# An antibody Fv against sporulation protein YabP

The target is sporulation protein YabP from Lachnospiraceae: MQHRFVLEKRSRGQVSGVKDVRSFDEKVILLATEEGQITIKGEGLHVNLLDLEKGEVELSGKVDSVVYGERKGSGRKNESLMKRLFQ

The starting Fv, numbered sequentially along each chain: VH: EVQLVESGGGLVQPGGSLRLSCAASGFTFDDYFMHWVRKAPGKGLEWVARIWPDDGYTRYADSVKGRFTISADTSKNTAYLQMNSLRAEDTAVYYCSRDLTSYNRPDDYWGQGTLVTVSS VL: DIQMTQSPSSLSASVGDRVTITCRASQDILGLLAWYQEKPGKAPKLLIYSATSLQSGVPSRFSGSRSGTDFTLTISSLQPEDFATYYCQQGSSIPYTFGQGTKVEIK

A model of the two together, with the target as the first chain:
């Protein structure tokens, strides 16, 4: 399953290679993907489609940031780049 | 082994305060939402509050907004529920739970619960 | 808020009976529905997640199904340990609402 994230006009996102939706609300969406965890922050966020058999998620709303964490299965602890840089 | 242990429940008068603790072990605390859920006598389950410990991002049920504060201390792997201005209807067993949602994750965990009784 | 309407509120059944509990969401919840079992003095136990998926360690007599916003928990052959209260819970939007519960009692 190949991961892609396509974001149009910072307001519509299509995500593939999704392993799990860990949590979401109107301000944050947390996804586990083939390329690691994604934290999506914004306003008025909504998950419009969720198909974990195909590993697909569609979202809408005003997207402020998309941040990747460590890749799953790399053997590293989940640690933000910012924590490592300022430690 | 994942463990969640609640403490801090007890008898309190209306208008009083209590602080509940949920001590977590067996997992990376910062990676999971932590929740409080309560069950009042003769009533069903009610979600109360949620925190994302990494950012301190919090959300509350309307019934407790302005009175309850959820917090987390990531250095102690502990979530808290500060309950102020307590009312008789807040009487319940309070549970903490990890990742309380129905998505493709088979590892939903709960503590044993702690009883809060609000009575004159 | 999403309302979760559960029925029946209680039922009486005998060991070996087929039991069906339904839960209706007031709007689309993307299939993000969990079924919990609660026994007195114990924390709720997850049975079914994502509407149809059986949690590890849960007996195969439990199953879940979905039709749109209507969800069903089925116990194919009731066992003595299954007398409990059952709740559905939606995980799609805050507040994460539960159904009012279904108490399954011995006839």
């Amino acid at each position: 399953m190949q991961h892609r994230f396509v974001l149009e006009k910072r307001s519509r996102g299509q995500v593939s290679g999704v392993k799990d939706v860990r949590s979401f609300d109107e301000k944050v969406i947390l996804l586990a993907t083939e390329e690691g965890q994604i934290t999506i922050k914004g306003e008025g966020l909504h998950v419009n489609l969720l198909d974990l058999e195909k590993g697909e998620v569609e979202l809408s709303g005003k997207v402020d940031s998309v941040v990747y964490g460590e890749r799953k299965g790399s053997g590293r602890k989940n640690e933000s780049l910012m924590k490592r840089l300022f430690q | 082994e994942v463990q969640l242990v609640e403490s801090g429940g007890g008898l309190v008068q209306p208008g009083g305060s209590l602080r509940l603790s949920c001590a977590a072990s067996g997992f990376t605390f910062d990676d999971y939402f932590m929740h409080w859920v309560r069950k009042a006598p003769g009533k069903g389950l009610e979600w109360v509050a949620r925190i994302w410990p990494d950012d301190g991002y919090t959300r509350y049920a309307d019934s407790v907004k302005g009175r309850f504060t959820i917090s987390a201390d990531t250095s102690k792997n502990t979530a808290y529920l500060q309950m102020n201005s307590l009312r008789a209807e807040d009487t319940a067993v309070y549970y903490c739970s990890r990742d309380l949602t129905s998505y493709n994750r088979p590892d939903d965990y709960w503590g044993q619960g702690t009883l809060v009784t609000v009575s004159s | 808020d999403i309302q979760m309407t559960q029925s029946p509120s209680s039922l009486s059944a005998s060991v070996g009976d087929r039991v069906t509990i339904t839960c209706r969401a007031s709007q689309d919840i993307l299939g993000l529905l969990a079924w919990y079992q609660e026994k007195p003095g114990k924390a709720p136990k997850l049975l079914i997640y994502s509407a149809t998926s059986l949690q590890s360690g849960v007996p195969s007599r439990f199953s879940g199904s979905r039709s749109g916003t209507d969800f069903t928990l089925t116990i194919s052959s009731l066992q003595p340990e299954d007398f409990a209260t059952y709740y559905c819970q939606q995980g799609s939007s805050i507040p994460y609402t539960f159904g009012q519960g279904t108490k399954v009692e011995i006839k």

All structures and effects on binding described here are computed predictions, not measurements.

## The VH loops along target D20 to D25

The first mutant is VH F33M+Y103D+N104I. In the starting design, which serves as the reference, F33 rests on target S23 and L30, Y103 on target V21, and N104 on target D20 and L52, with a backbone hydrogen bond to D20. The mutant comes out far behind in the prediction. It cannot be placed reliably on the target, perhaps because losing both aromatic rings removes too much contact surface.

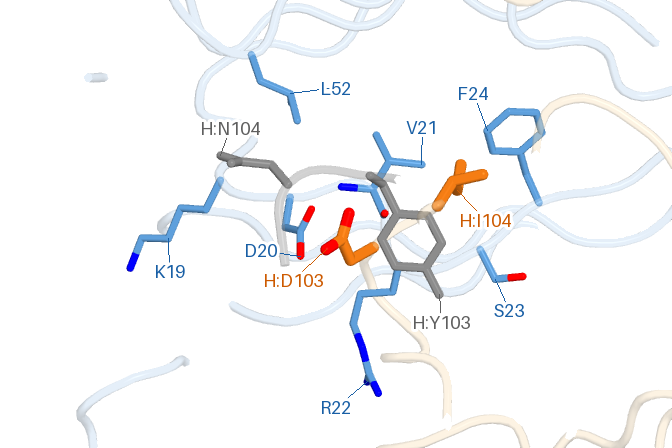
VH Y103D and N104I overlaid on the reference pose near target D20, V21 and L52, with old side chains gray, new ones orange and target residues blue. Dashes in these pictures mark polar contacts in a single prediction; the text goes by what most predictions agree on, which may be fewer bonds.

Next, VH D54Y+R105A is combined with VL G91D+S92E. D54 grazes target K83, R105 lies near the like charge of target R22, and both VL residues brush target F24. Predicted affinity falls. The binding geometry is uncertain, but any relief of repulsion at R22 may be outweighed by placing acids beside a hydrophobic ring.

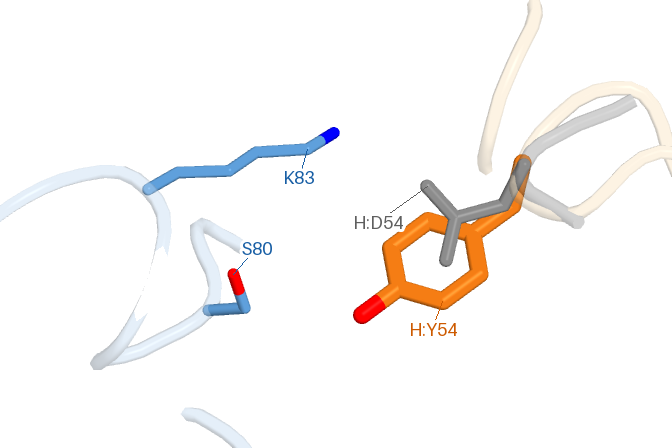
VH D54Y overlaid on the reference pose, with target S80 and K83.

In VH Y32E+R50K+D99Q, Y32 starts in slight contact with target R22, and D99 forms a salt bridge to it. R50 hydrogen-bonds to target S23 and pairs with target D25. This mutant ranks far better and becomes the reference. K50 preserves both of the arginine's interactions, while E32 and Q99 make no lasting contact.

The Fv also shifts. VH Y103 gains a backbone-to-backbone hydrogen bond with target V21 and contact with target L52, VH D54 pairs with target K72, and VL L32 leaves target L50. The benefit probably comes from this reseating, though no single change can be credited.

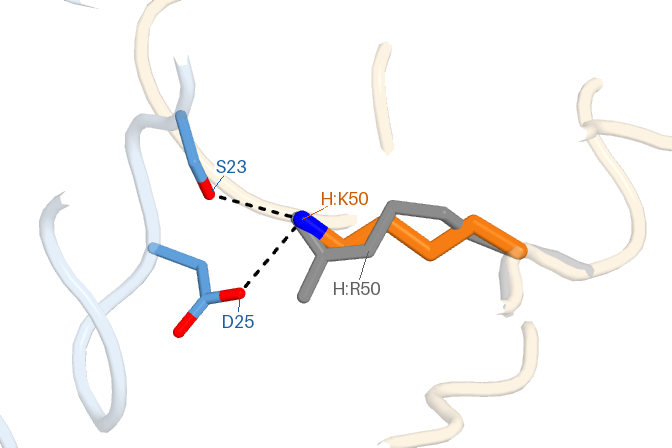
VH R50K with target S23 and D25, the previous binder overlaid on the new pose.

## CDR-H2 and the surrounding loops

VH F29H+D31V+D55L alters F29, which has no steady contact, D31, which lies against target K72, and D55, which forms a salt bridge with target K41. The set is predicted to weaken binding greatly. H29 and V31 do not engage the target, and L55 only skims target L30. As the Fv moves, further salt bridges break, from VH K50, D54 and R59 to target D25, K72 and E26 respectively. New hydrophobic contacts elsewhere apparently cannot replace this charge pairing.

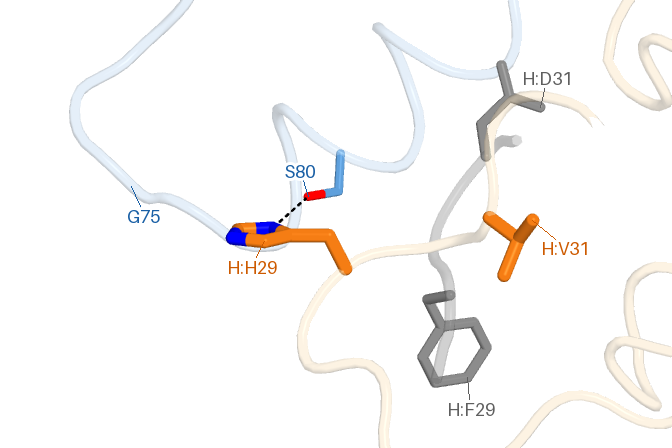
VH D31V and F29H with target G75 and S80, the previous binder overlaid on the new pose.

The following mutant joins VH F33A+W52F to VL G91T. F33 covers target S23 and L30, W52 covers target L30 and T39, and G91 is at the fringe of target F24. By the score, the result is much inferior. A33 and T91 make no stable contact, while F52 moves to target M82 and VH D55 loses target K41. Shrinking both aromatics plausibly removes the surface that holds CDR-H2 over target L30.

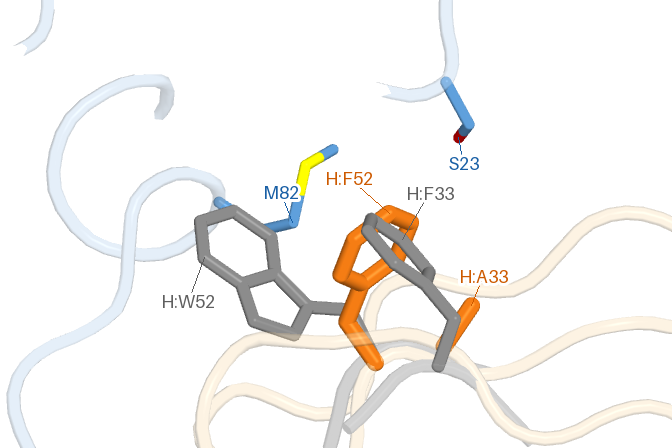
VH W52F and F33A with target S23 and M82, the previous binder overlaid on the new pose.

VH D107S with VL L32Y+S93G involves a residue with no steady contact, D107, and two beside target F24, which L32 presses against and S93 just reaches. Predicted affinity drops sharply. Y32 still meets F24, and S107 and G93 contribute no contact, but the pose shifts and VH N104 loses its hydrogen bonds to target K19 and D20. The bulkier tyrosine may displace the neighboring CDR-H3, although its effect is not isolated.

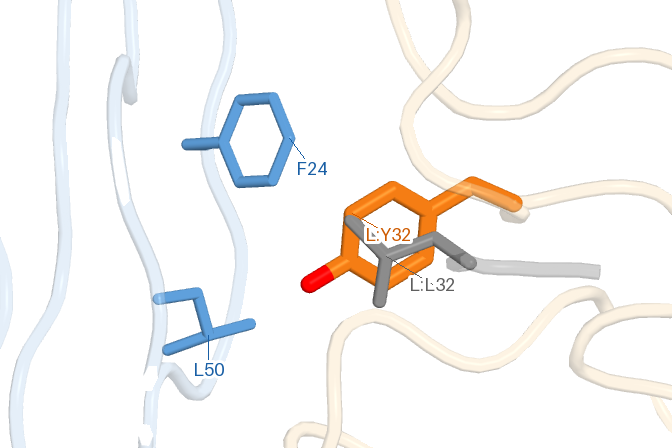
VL L32Y beside target F24 and L50.

Consider next VH D55I+Y103D+P106K with VL Y96W. D55 pairs with target K41, and Y103 bonds to the backbone of target V21 while lying on target L50 and L52. P106 has no steady contact, and Y96 hydrogen-bonds to the backbone of target F24. The mutant ranks far worse. In the shifted complex, D103 only grazes target D20 and the other new residues make no lasting contact. An aspartate seems ill suited to a site lined by leucines and another acid.

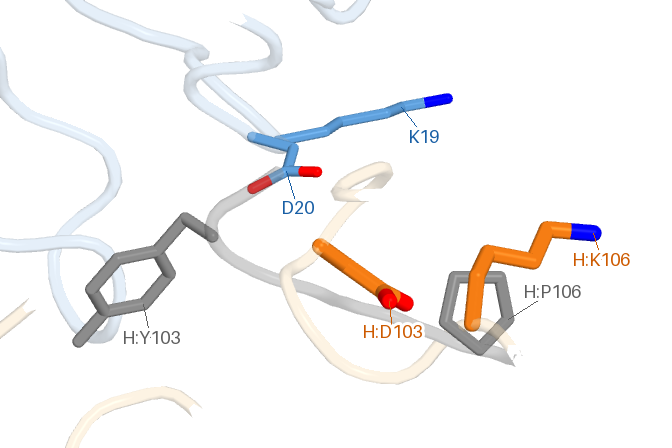
VH Y103D and P106K with target K19 and D20, the previous binder overlaid on the new pose.

VH Y57E+T101Y with VL Y96F exchanges tyrosines in and out of the interface. Y57 hydrogen-bonds to target D25 and lies against it and target V28. T101 brushes target V21, R22 and F24, and Y96 bonds to the backbone of F24. The prediction puts this mutant far behind. E57 and Y101 make only marginal contacts, and F96 disengages. The two lost tyrosine hydroxyls are a likely cause, as is bringing an acid toward target D25.

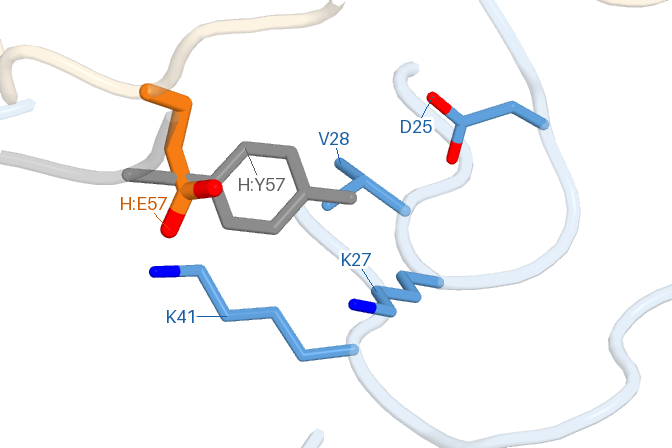
VH Y57E with target D25, K27, V28 and K41.

## The VL loops and CDR-H3

VH D30G accompanies VL L30V+L32D+S92T in the next mutant. VH D30 has no steady contact, VL L30 rests on target V47, L32 rests on target F24, and S92 touches F24 lightly. Predicted affinity rises, and this mutant becomes the reference. V30 now meets target L50, while D32 and T92 both lie against F24. VH G30 stays out of contact, and the accompanying shift costs the salt bridge between VH D54 and target K72. Compact side chains may fit this hydrophobic patch more closely, but the contacts do not explain why an aspartate is tolerated there.

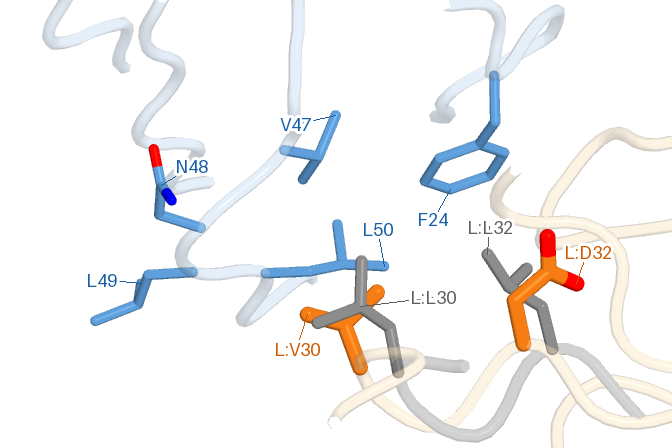
VL L30V and L32D with target F24, V47 and L50.

VH K50M+L100N+S102T is then paired with VL G91K. K50 forms a salt bridge with target D25, L100 has no steady contact, S102 skims target D20 to R22, and G91 skims target F24. The outcome is far inferior by the score. No dependable complex emerges. Methionine cannot balance the charge of D25, and a lysine may not fit where glycine sat.

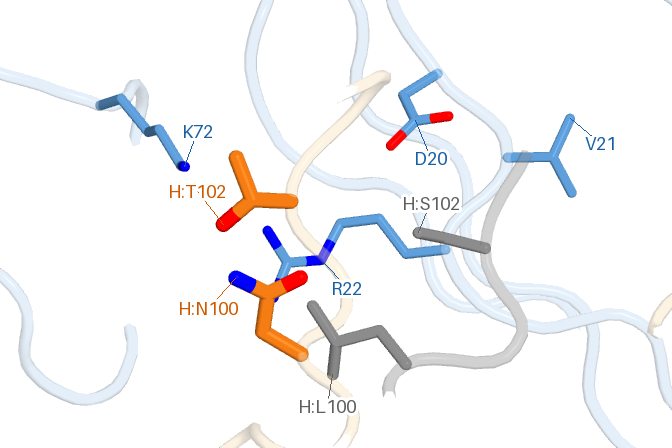
VH S102T and L100N overlaid on the reference pose, with target D20, V21, R22 and K72.

VH D55G+S102V+N104L with VL G91I replaces the partner of target K41, D55, and the residue that bonds and rests against target D20, N104. S102 and G91 have only light contacts, at target D20 to R22 and F24 respectively. These changes are predicted to weaken binding severely. The Fv's position is again unresolved, and losing a salt bridge while putting hydrophobic groups beside charged D20 could account for the decline.

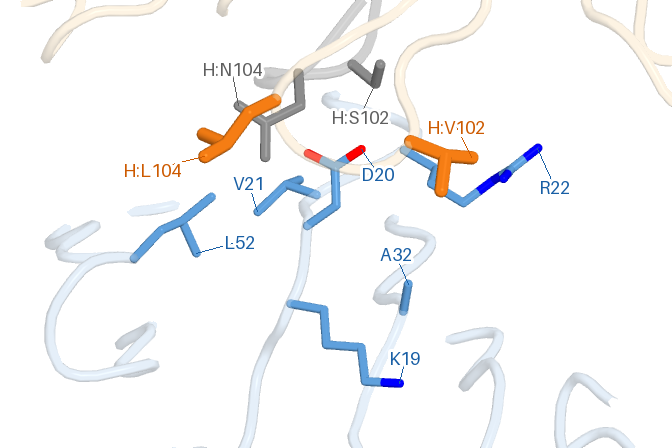
VH N104L and S102V overlaid on the reference pose, with target K19, D20, R22 and L52.

## Around target D25, V28 and L50

In VH D31G+Y57H+S102A with VL V30T, D31 and S102 begin at the margin of target R22. Y57 hydrogen-bonds to target D25 and spans D25, K27 and V28, while V30 contacts target L50. The mutant ranks much worse. With no trustworthy structure, the reason is tentative: histidine lacks tyrosine's reach, and threonine brings a hydroxyl to a hydrophobic contact.

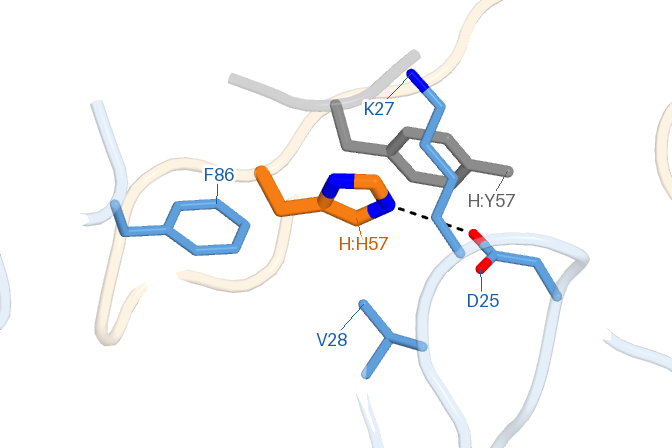
VH Y57H overlaid on the reference pose, with target D25, K27, V28 and F86.

VH D31E+R59E+S102H with VL V30I includes a charge reversal at R59, which pairs with target D25 and E26. D31 and S102 again lie loosely by target R22, and V30 against target L50. Predicted affinity falls steeply. E59 turns to target K27, E31 makes a backbone hydrogen bond with target R22, I30 reaches target V47 as well as L50, and H102 disengages. However, the shifted Fv loses VH Y103's bond to target V21 and VL D32's contact with target F24. The new interactions seem a poor exchange for these and for the pairing with the acidic loop.

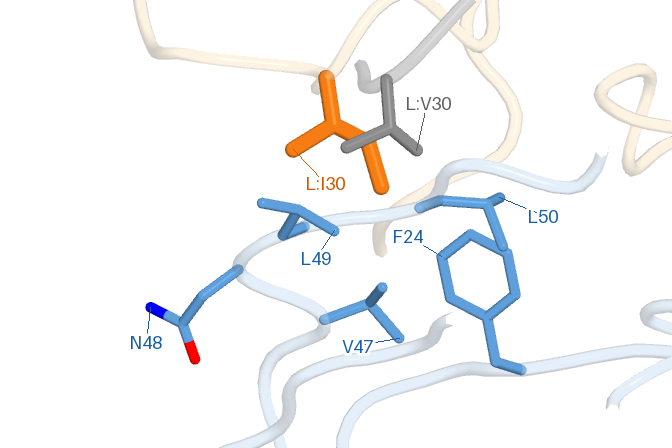
VL V30I with target F24, V47 and L50.

VH D54E+D55Q+Y57F is combined with VL V30P. D54 grazes target E79 and K83, D55 pairs with target K41, Y57 bonds to target D25, and V30 meets target L50. This mutant comes out far behind in the prediction. The Fv adopts a different pose, with Q55 on target L30, F57 on target F24, V28 and K41, P30 on target H46, and E54 lightly touching target R22 and K77. Although the VH changes look conservative, they remove a charge and a hydroxyl that probably help fix the orientation.

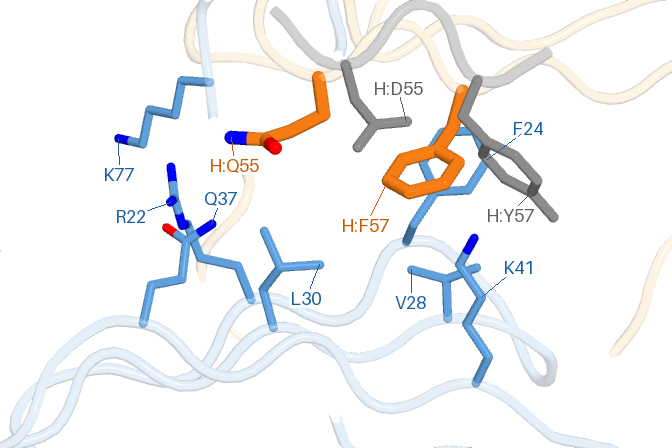
VH Y57F and D55Q with target F24, V28, L30 and K41, the previous binder overlaid on the new pose.

VH Y57D+Y103L with VL T92S alters Y57 at target D25, K27 and V28, and T92 at target F24. It also replaces Y103, which bonds to the backbone of target V21 and covers target F24, L50 and L52. By the score, the mutant is greatly inferior. L103 keeps the tyrosine's contacts and adds a backbone hydrogen bond to target D20, and S92 stays on F24. D57, however, retains only a light touch on V28, and VH R59 loses target E26. Position 57 is therefore the likeliest source of the loss.

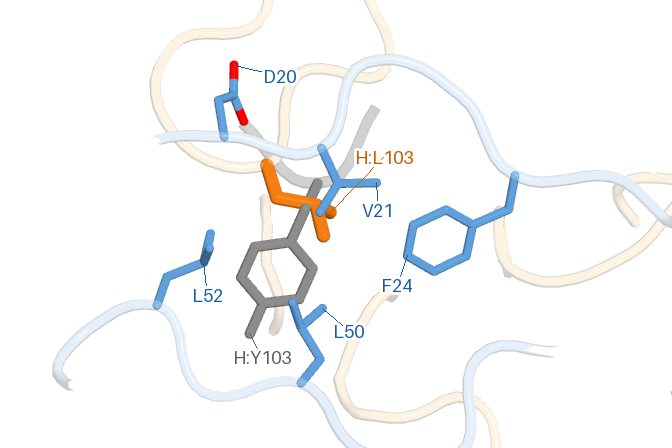
VH Y103L with target D20, V21, F24, L50 and L52.

## The interface as a whole

The best design carries VH D30G+Y32E+R50K+D99Q and VL L30V+L32D+S92T. It ranks far better than the start, and its predicted interface is moderately confident.

Its sequence is: VH: EVQLVESGGGLVQPGGSLRLSCAASGFTFGDEFMHWVRKAPGKGLEWVAKIWPDDGYTRYADSVKGRFTISADTSKNTAYLQMNSLRAEDTAVYYCSRQLTSYNRPDDYWGQGTLVTVSS VL: DIQMTQSPSSLSASVGDRVTITCRASQDIVGDLAWYQEKPGKAPKLLIYSATSLQSGVPSRFSGSRSGTDFTLTISSLQPEDFATYYCQQGTSIPYTFGQGTKVEIK

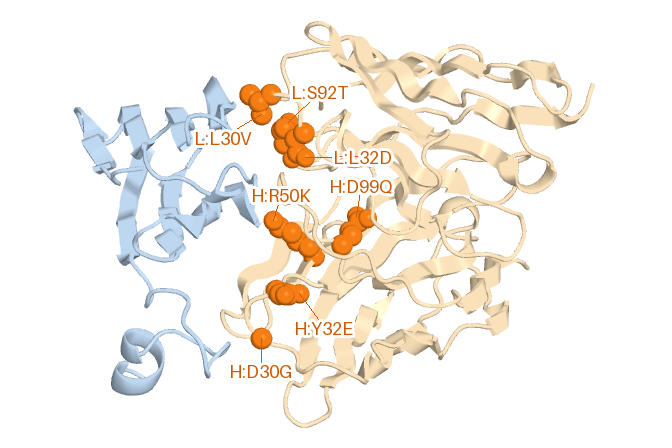
The final complex, with the target pale blue, the binder pale orange and side chains that differ from the start as orange spheres.

The predictions favor matched charges at CDR-H2: basic residues at VH 50 and 59 for target D25 and E26, and aspartate at VH 55 for target K41. Between them they favor aromatics, with VH F33 and W52 over target L30 and VH Y57 offering both a ring and a hydroxyl at target D25 and V28.

In CDR-H3, the favored arrangement has a large hydrophobic side chain at VH 103 over target F24, L50 and L52, a backbone bond to target V21, and polar VH N104 beside target D20. On the VL side, it has compact V30 at target L50, D32 and T92 against target F24, and Y96 bonding to the backbone of F24.

The predictions argue against acids at VH 57, 59 or 103, neutral residues at VH 55, and replacing VL G91 or VH S102. Because every mutant combines several changes, these preferences are inferred from groups and not established for any one position.